Engineer: The target is peptide methionine sulfoxide reductase MsrB from Gammaproteobacteria: MSHPDTDSDYDLTPLSEARKQELAASLSEEERRILLNQGTEPPFCGGLLDNKEDGIYHCKLCDLPLFRSTSKFESGTGWPSFYQPFHASHIREIRDTSHGMVRTEIRCARCDGHLGHVFPDGPAPTGLRYCLNSASLTFKA

The starting nanobody, numbered sequentially, is: EVQLVESGGGLVQAGESLRLSCAASGSISKITSMGWYRQPPGKQREGVAAILSSGETVYAESVKGRFAISKANAKNTVYLQMNSLRPEDTAVYYCKVARSGTSYWGQGTQVTVSS

The two are predicted to dock like this:
């Protein structure tokens, strides 16, 4: 019998490409560049970088919850940083070993939108730093 | 505890260069990033440049191509080379170290760029 506390309470059925494009129609060109084409927003300028409100960060494309404010921390990197996701199953990780650097891309598990990367230089309790583009997120207090 | 010692500020003319330095000491393991922020007169502090633990460098768009950050790892010292300075670069510049989720700040050094 599987352990029930490892399952998400959310529908994680992957979106069709047609549905992704339909949702993307409301995004800005910069948001589409980041979410759909693996872009990175400039450092230090993202709208959620300095957000300190309590709440939940959702995928901007499909509205899946991705991170809680209680996991947000100051990293000094110029991008919003979290030490763990809202739920592990809501994030898809893709290993990138190009050019002698090991990076792990993170994407929304439901819509496959690009979020950023995860690094092993974060604080306790996880030791991880999930580095996010503000443009990939909607904050809900 | 992390101690930060900054130097290199001053008064220069537009178009000139300055080099800032920041030496970190104390409990310096597990540093996530080292970098520079600035506070222009009457404005909030803003990020300028950082070196991440991976060695990657990042820059605010307003300084990209003009400023260069570097690190002397053996000395735990970061440098900010500021070229082609403009009056809008006038600010107090602060060294920042992020370690284990905590930020540590230097005392600040004044950079004034006259036209």
């Amino acid at each position: 019998m599987s352990h029930p506390d490892t399952d998400s309470d959310y529908d994680l059925t992957p979106l069709s490409e047609a549905r992704k494009q339909e949702l993307a129609a409301s995004l800005s060109e910069e948001e589409r560049r980041i979410l759909l084409n693996q872009g990175t927003e400039p450092p230090f300028c993202g709208g959620l970088l300095d957000n300190k409100e309590d709440g939940i960060y959702h995928c901007k494309l499909c509205d899946l919850p991705l991170f809680r404010s209680t996991s947000k921390f100051e990293s000094g990197t110029g991008w919003p940083s979290f030490y763990q996701p809202f739920h592990a199953s809501h994030i898809r990780e893709i290993r990138d070993t190009s050019h002698g650097m090991v990076r792990t891309e993170i994407r929304c598990a439901r819509c496959d939108g690009h979020l950023g990367h995860v690094f092993p230089d974060g604080p306790a309790p996880t030791g991880l730093r999930y580095c996010l583009n503000s443009a990939s997120l909607t904050f809900k207090a | 505890e992390v101690q930060l010692v900054e130097s290199g500020g001053g008064l220069v003319q537009a178009g000139e260069s300055l080099r800032l330095s920041c030496a970190a000491s104390g409990s310096i393991s597990k540093i996530t990033s080292m970098g520079w922020y600035r506070q222009p007169p009457g404005k909030q502090r803003e990020g300028v440049a950082a070196i991440l633990s991976s060695g990657e460098t990042v820059y605010a768009e307003s300084v990209k191509g003009r400023f260069a950050i570097s690190k002397a790892n053996a000395k735990n010292t970061v440098y900010l080379q500021m070229n082609s300075l403009r009056p809008e670069d006038t600010a107090v510049y602060y060294c920042k170290v992020a370690r284990s989720g905590t930020s540590y700040w230097g005392q600040g050094t004044q950079v004034t760029v006259s036209s």

Analyst: All structures and binding outcomes here are computed predictions, not measurements.

Engineer: Does a binder mutant with A50L, V58M and A98Y bind better or worse than the starting reference?

Analyst: Far worse, by prediction. In the reference, A50 grazes the target's F44 and G76, V58 rests against its P43, F44 and W79, and A98 meets its S75. The mutant cannot be placed reliably. All three side chains grow, so crowding is plausible, though none can be singled out.

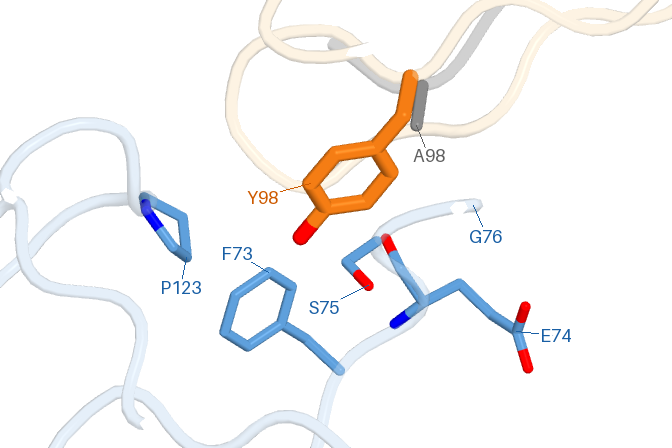
A98Y laid onto the earlier pose near target E74, S75 and G76, with the old side chain gray, the new one orange and target residues blue. In every panel, a dashed line is a polar contact in that particular model; the description keeps to bonds found in a majority of the models.

Engineer: Characterise the outcome of A50R with L52A.

Analyst: Predicted binding is badly impaired, and the pose is uncertain. Arginine brings bulk and charge beside the target's F44, while alanine removes most of the CDR2 side chain that leans on its T77. Either could be responsible.

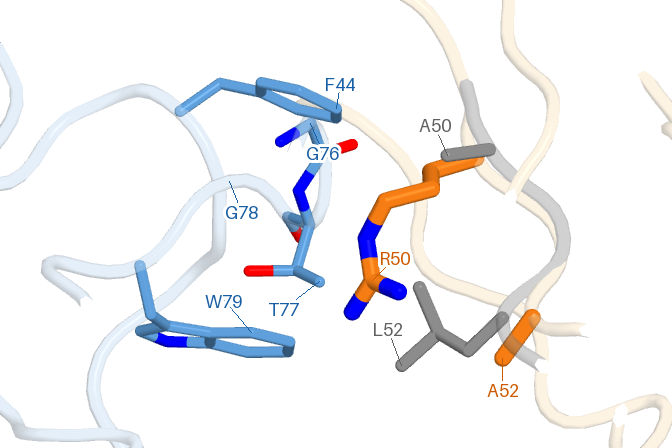
A50R and L52A laid onto the earlier pose near target F44, G76 and T77.

Engineer: Should I prioritize M34Q with S103T?

Analyst: Yes, predicted binding rises, and this becomes the reference. Position 34 in CDR1 has no lasting target contact before or after. In CDR3, S103 only brushes the target's E74, whereas threonine, with its extra methyl, settles against it. That is the likelier source of the gain, but neither substitution is tried alone.

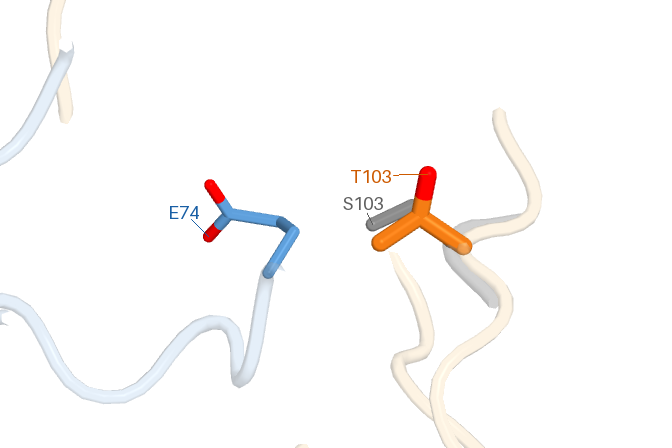
S103T beside target E74.

Engineer: Tell me plainly whether S53R with V58L helps or harms.

Analyst: It harms modelled binding severely, leaving no dependable pose. The binder's S53 hydrogen-bonds to the target's D121. Arginine might seem a natural partner for aspartate, but it may be too long for a spot serine already reaches. Leucine could also disturb valine's fit against target P43, F44 and W79.

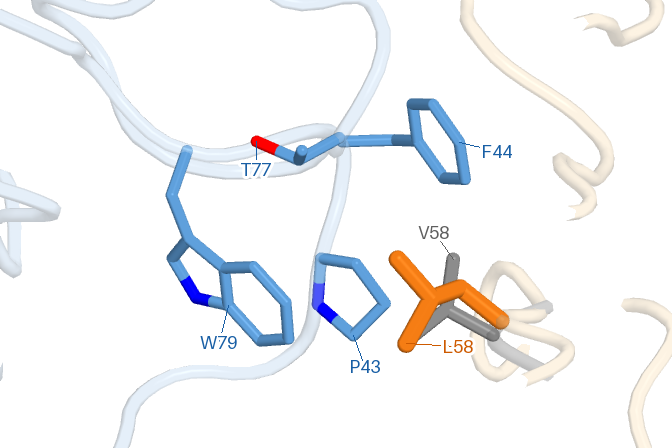
V58L among target P43, F44, T77 and W79.

Engineer: I'm deciding whether to order S100M with T103Y. Better or worse than the reference?

Analyst: Much worse, the prediction says. Methionine skims the target's P123 as serine does, and tyrosine lies against its E74 as threonine does. Both CDR3 side chains are larger, but the contacts don't explain the drop.

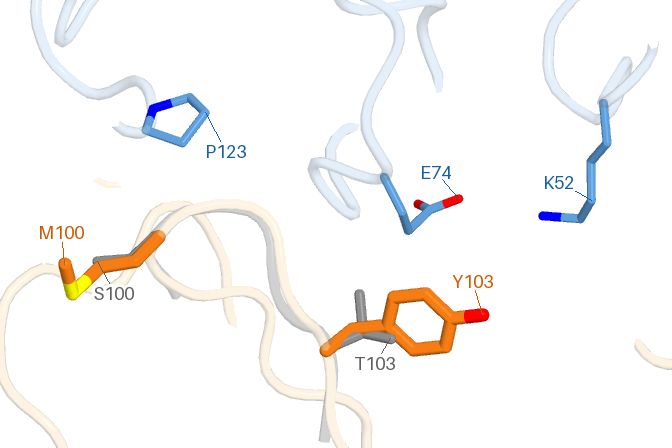
T103Y and S100M with target K52, E74 and P123.

Engineer: How would you characterise T32S?

Analyst: Computed binding is greatly impaired, and the binder has no well-defined placement. T32 in CDR1 sits against the target's S75 and hydrogen-bonds to the backbone of its D121. Serine keeps the hydroxyl but lacks the methyl, which suggests that the methyl fills space or holds the hydroxyl in position.

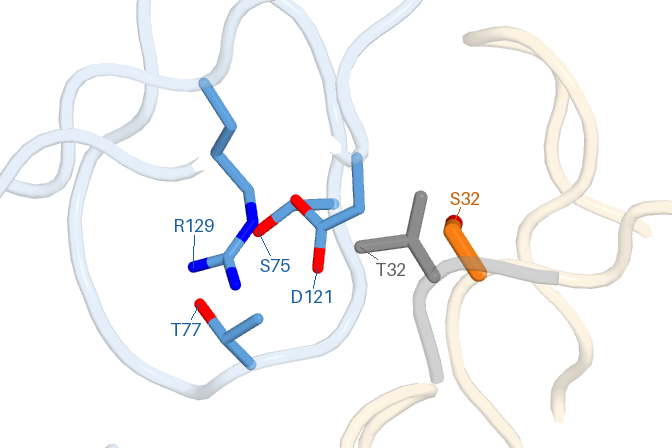
T32S near target S75, T77, D121 and R129.

Engineer: Does the mutant with S33T, L52F and T103D deserve priority?

Analyst: No, predicted binding falls sharply and the pose is unresolved. The binder's S33 hydrogen-bonds to the backbone of target S75 and G76, where an added methyl may not fit. Phenylalanine adds bulk by target T77, and aspartate puts a negative charge beside target E74. Their effects can't be separated here.

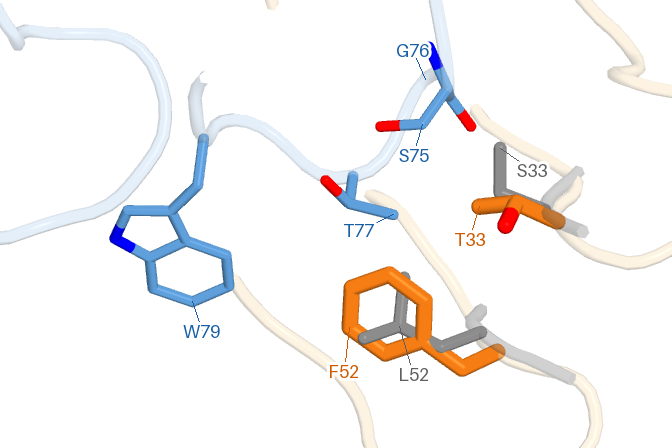
S33T and L52F laid onto the earlier pose near target S75, G76, T77 and W79.

Engineer: Does S100E help or harm?

Analyst: It helps predicted binding and joins the reference. Serine makes only glancing contact with the target's P123, while glutamate hydrogen-bonds to the backbone of its A124. The longer side chain presumably brings a carboxylate within reach of the backbone amide, giving CDR3 another anchor.

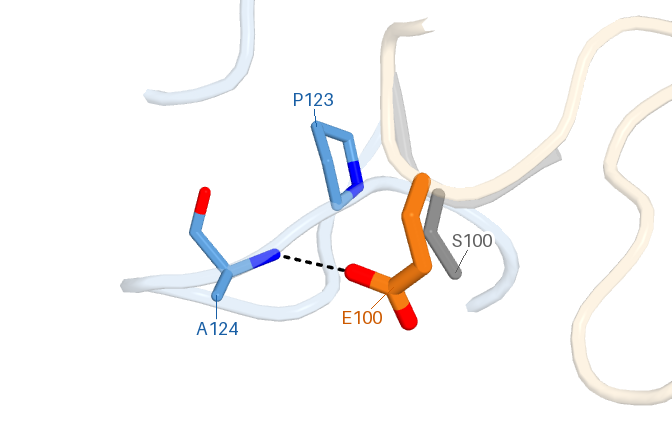
S100E beside target P123 and A124.

Engineer: If I order K96R, E100V and T103D together, is binding better or worse?

Analyst: It is expected to be far worse, with no trustworthy pose. The binder's K96 forms a salt bridge with target E74, and arginine keeps the charge but changes its geometry. Valine cannot make glutamate's hydrogen bond to target A124, and aspartate may repel E74. Any of these could contribute.

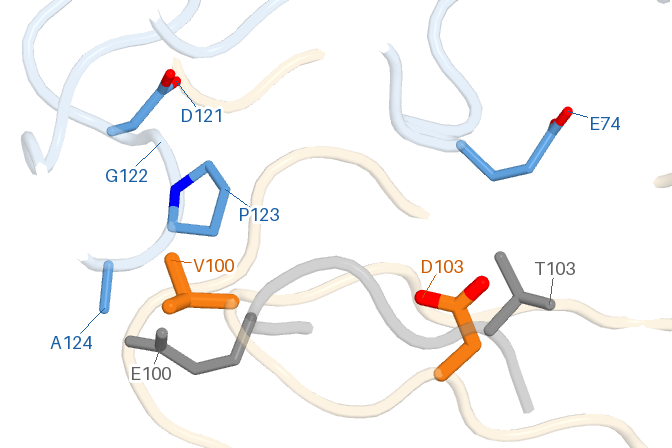
E100V and T103D with target E74 and the stretch from D121 to A124.

Engineer: Characterise E100F on its own.

Analyst: Modelled binding is heavily impaired. The ring lies against the target's D121 and G122, but the hydrogen bond to its A124 is gone. Added nonpolar contact apparently cannot replace that polar link.

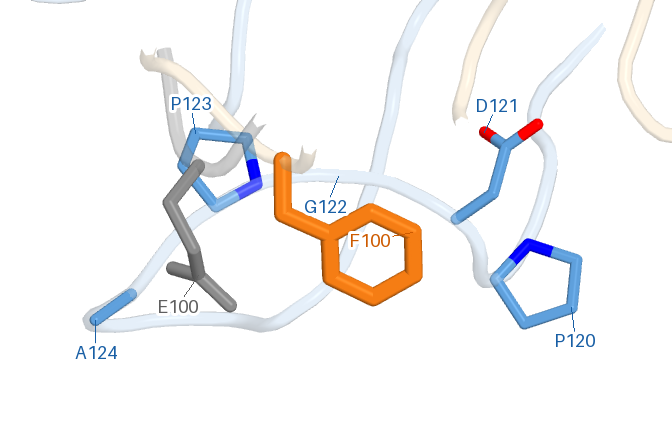
E100F beside target D121, G122, P123 and A124.

Engineer: Should A50F with V58L be a priority?

Analyst: No, predicted binding drops steeply and no convincing pose emerges. A ring replaces the small alanine near target F44 and G76, and leucine extends the side chain facing target P43, F44 and W79. Space may be tight here, though position 50 never changes alone.

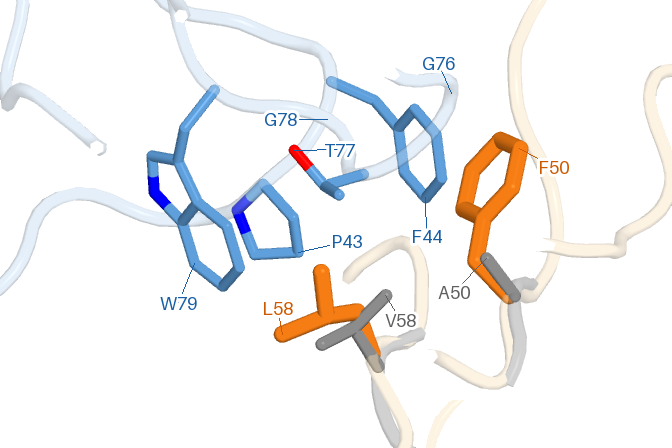
V58L and A50F laid onto the earlier pose near target P43, F44, G76 and W79.

Engineer: Plainly, does L52F alone help or harm?

Analyst: It harms predicted binding a great deal. Phenylalanine still contacts the target's T77, as leucine does, so the contacts offer no clear cause. A broad, rigid ring may suit this spot less well than a branched aliphatic chain.

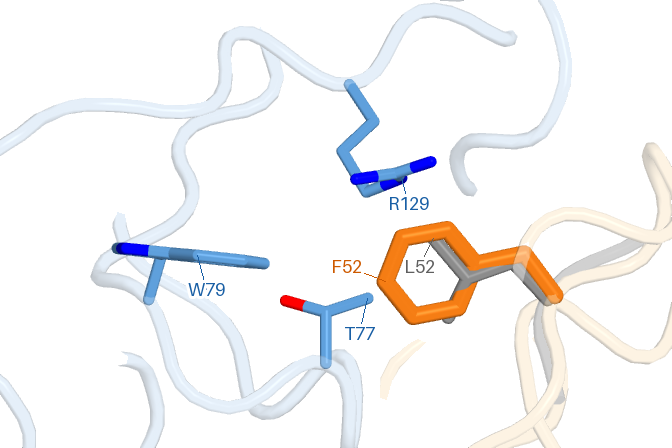
L52F near target T77, W79 and R129.

Engineer: Would a Y59R mutant bind better or worse than the reference?

Analyst: Neither, it is predicted to be about the same, so Y59 stays. Both side chains make only faint contact with the target's P43 and F44. This CDR2 position seems peripheral enough to accept quite different chemistry.

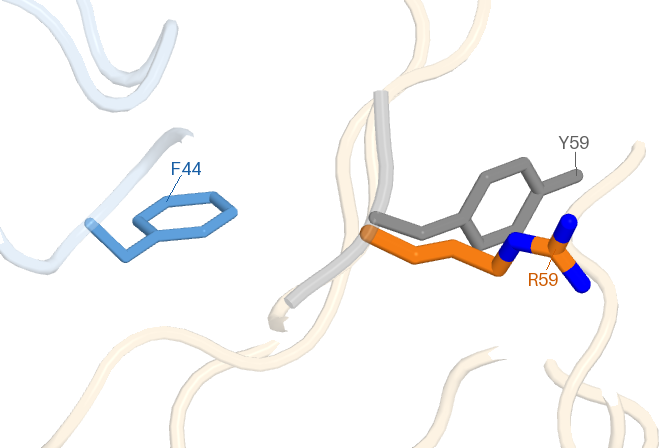
Y59R near target F44.

Engineer: What is the outcome of L52I, S54N and T102S together?

Analyst: Predicted binding improves, and all three enter the reference. Isoleucine keeps leucine's contact with the target's T77 while branching closer to the backbone. N54 just reaches the target's F119, where serine has no lasting contact, and position 102 has none either way. A better CDR2 fit is plausible, but no one substitution can take the credit.

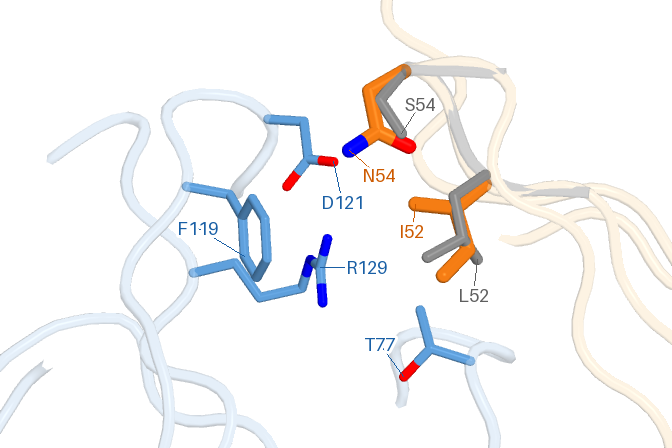
L52I and S54N with target T77, F119, D121 and R129.

Engineer: Should I prioritize S33G, V58L and T103N?

Analyst: No, computed binding falls a long way. Glycine keeps a backbone-to-backbone hydrogen bond with the target's S75 but loses serine's hold on G76. Leucine still meets target P43 and W79, but trades F44 for T77. N103 stays against target E74, while the binder's unchanged E100 loses its bond to A124. That suggests a shift across the interface, with no single cause isolated.

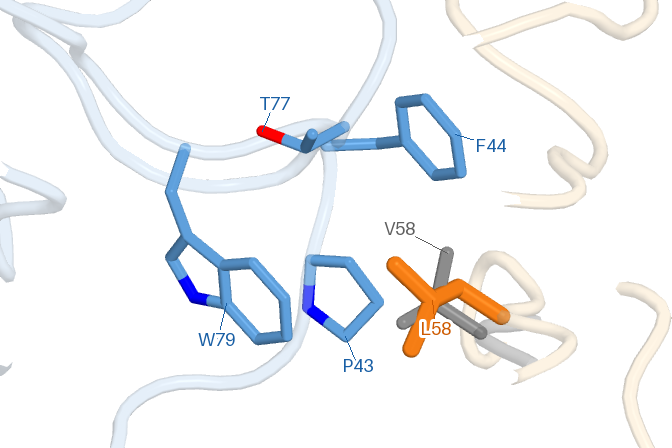
V58L with target P43, F44, T77 and W79.

Engineer: Which design is best overall?

Analyst: The one carrying M34Q, L52I, S54N, S100E, T102S and S103T. It is predicted to bind far better than the start, with a confidently modelled interface.

Its sequence is: EVQLVESGGGLVQAGESLRLSCAASGSISKITSQGWYRQPPGKQREGVAAIISNGETVYAESVKGRFAISKANAKNTVYLQMNSLRPEDTAVYYCKVAREGSTYWGQGTQVTVSS

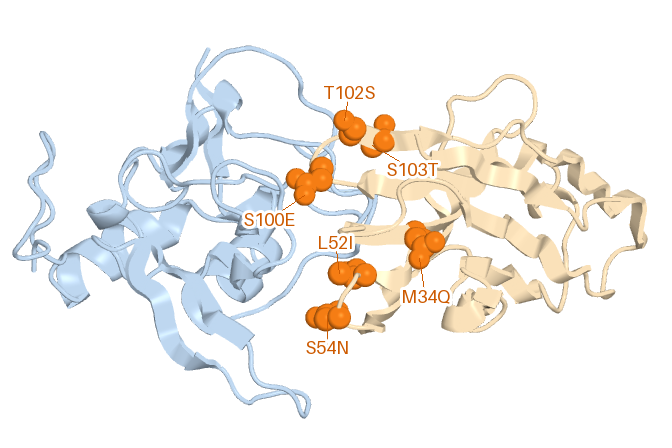
The whole final complex, with the target pale blue, the binder pale orange and the side chains that differ from the start as orange spheres.

Engineer: So what does this target want from a binder?

Analyst: The predictions favor compact side chains and well-placed polar groups against its loops. Along the target's E74 to T77, they favor the binder's K96 for the salt bridge, T103 beside it, a small A98, S33 for backbone hydrogen bonds and isoleucine or leucine at 52. Around the target's D121 to A124, the hydrogen bonds come from binder T32, S53 and E100. The target's hydrophobic P43, F44 and W79 are met by binder V58, with framework Y37 also on F44, and binder E56 rests against target M101.

The clearest things to avoid are serine at binder position 32 and phenylalanine at 52 or 100, each very costly alone in the predictions. Larger residues at 50 or 58 and aspartate at 103 also look unfavorable, though they appear only in combinations. Position 59 tolerates arginine, with no predicted gain.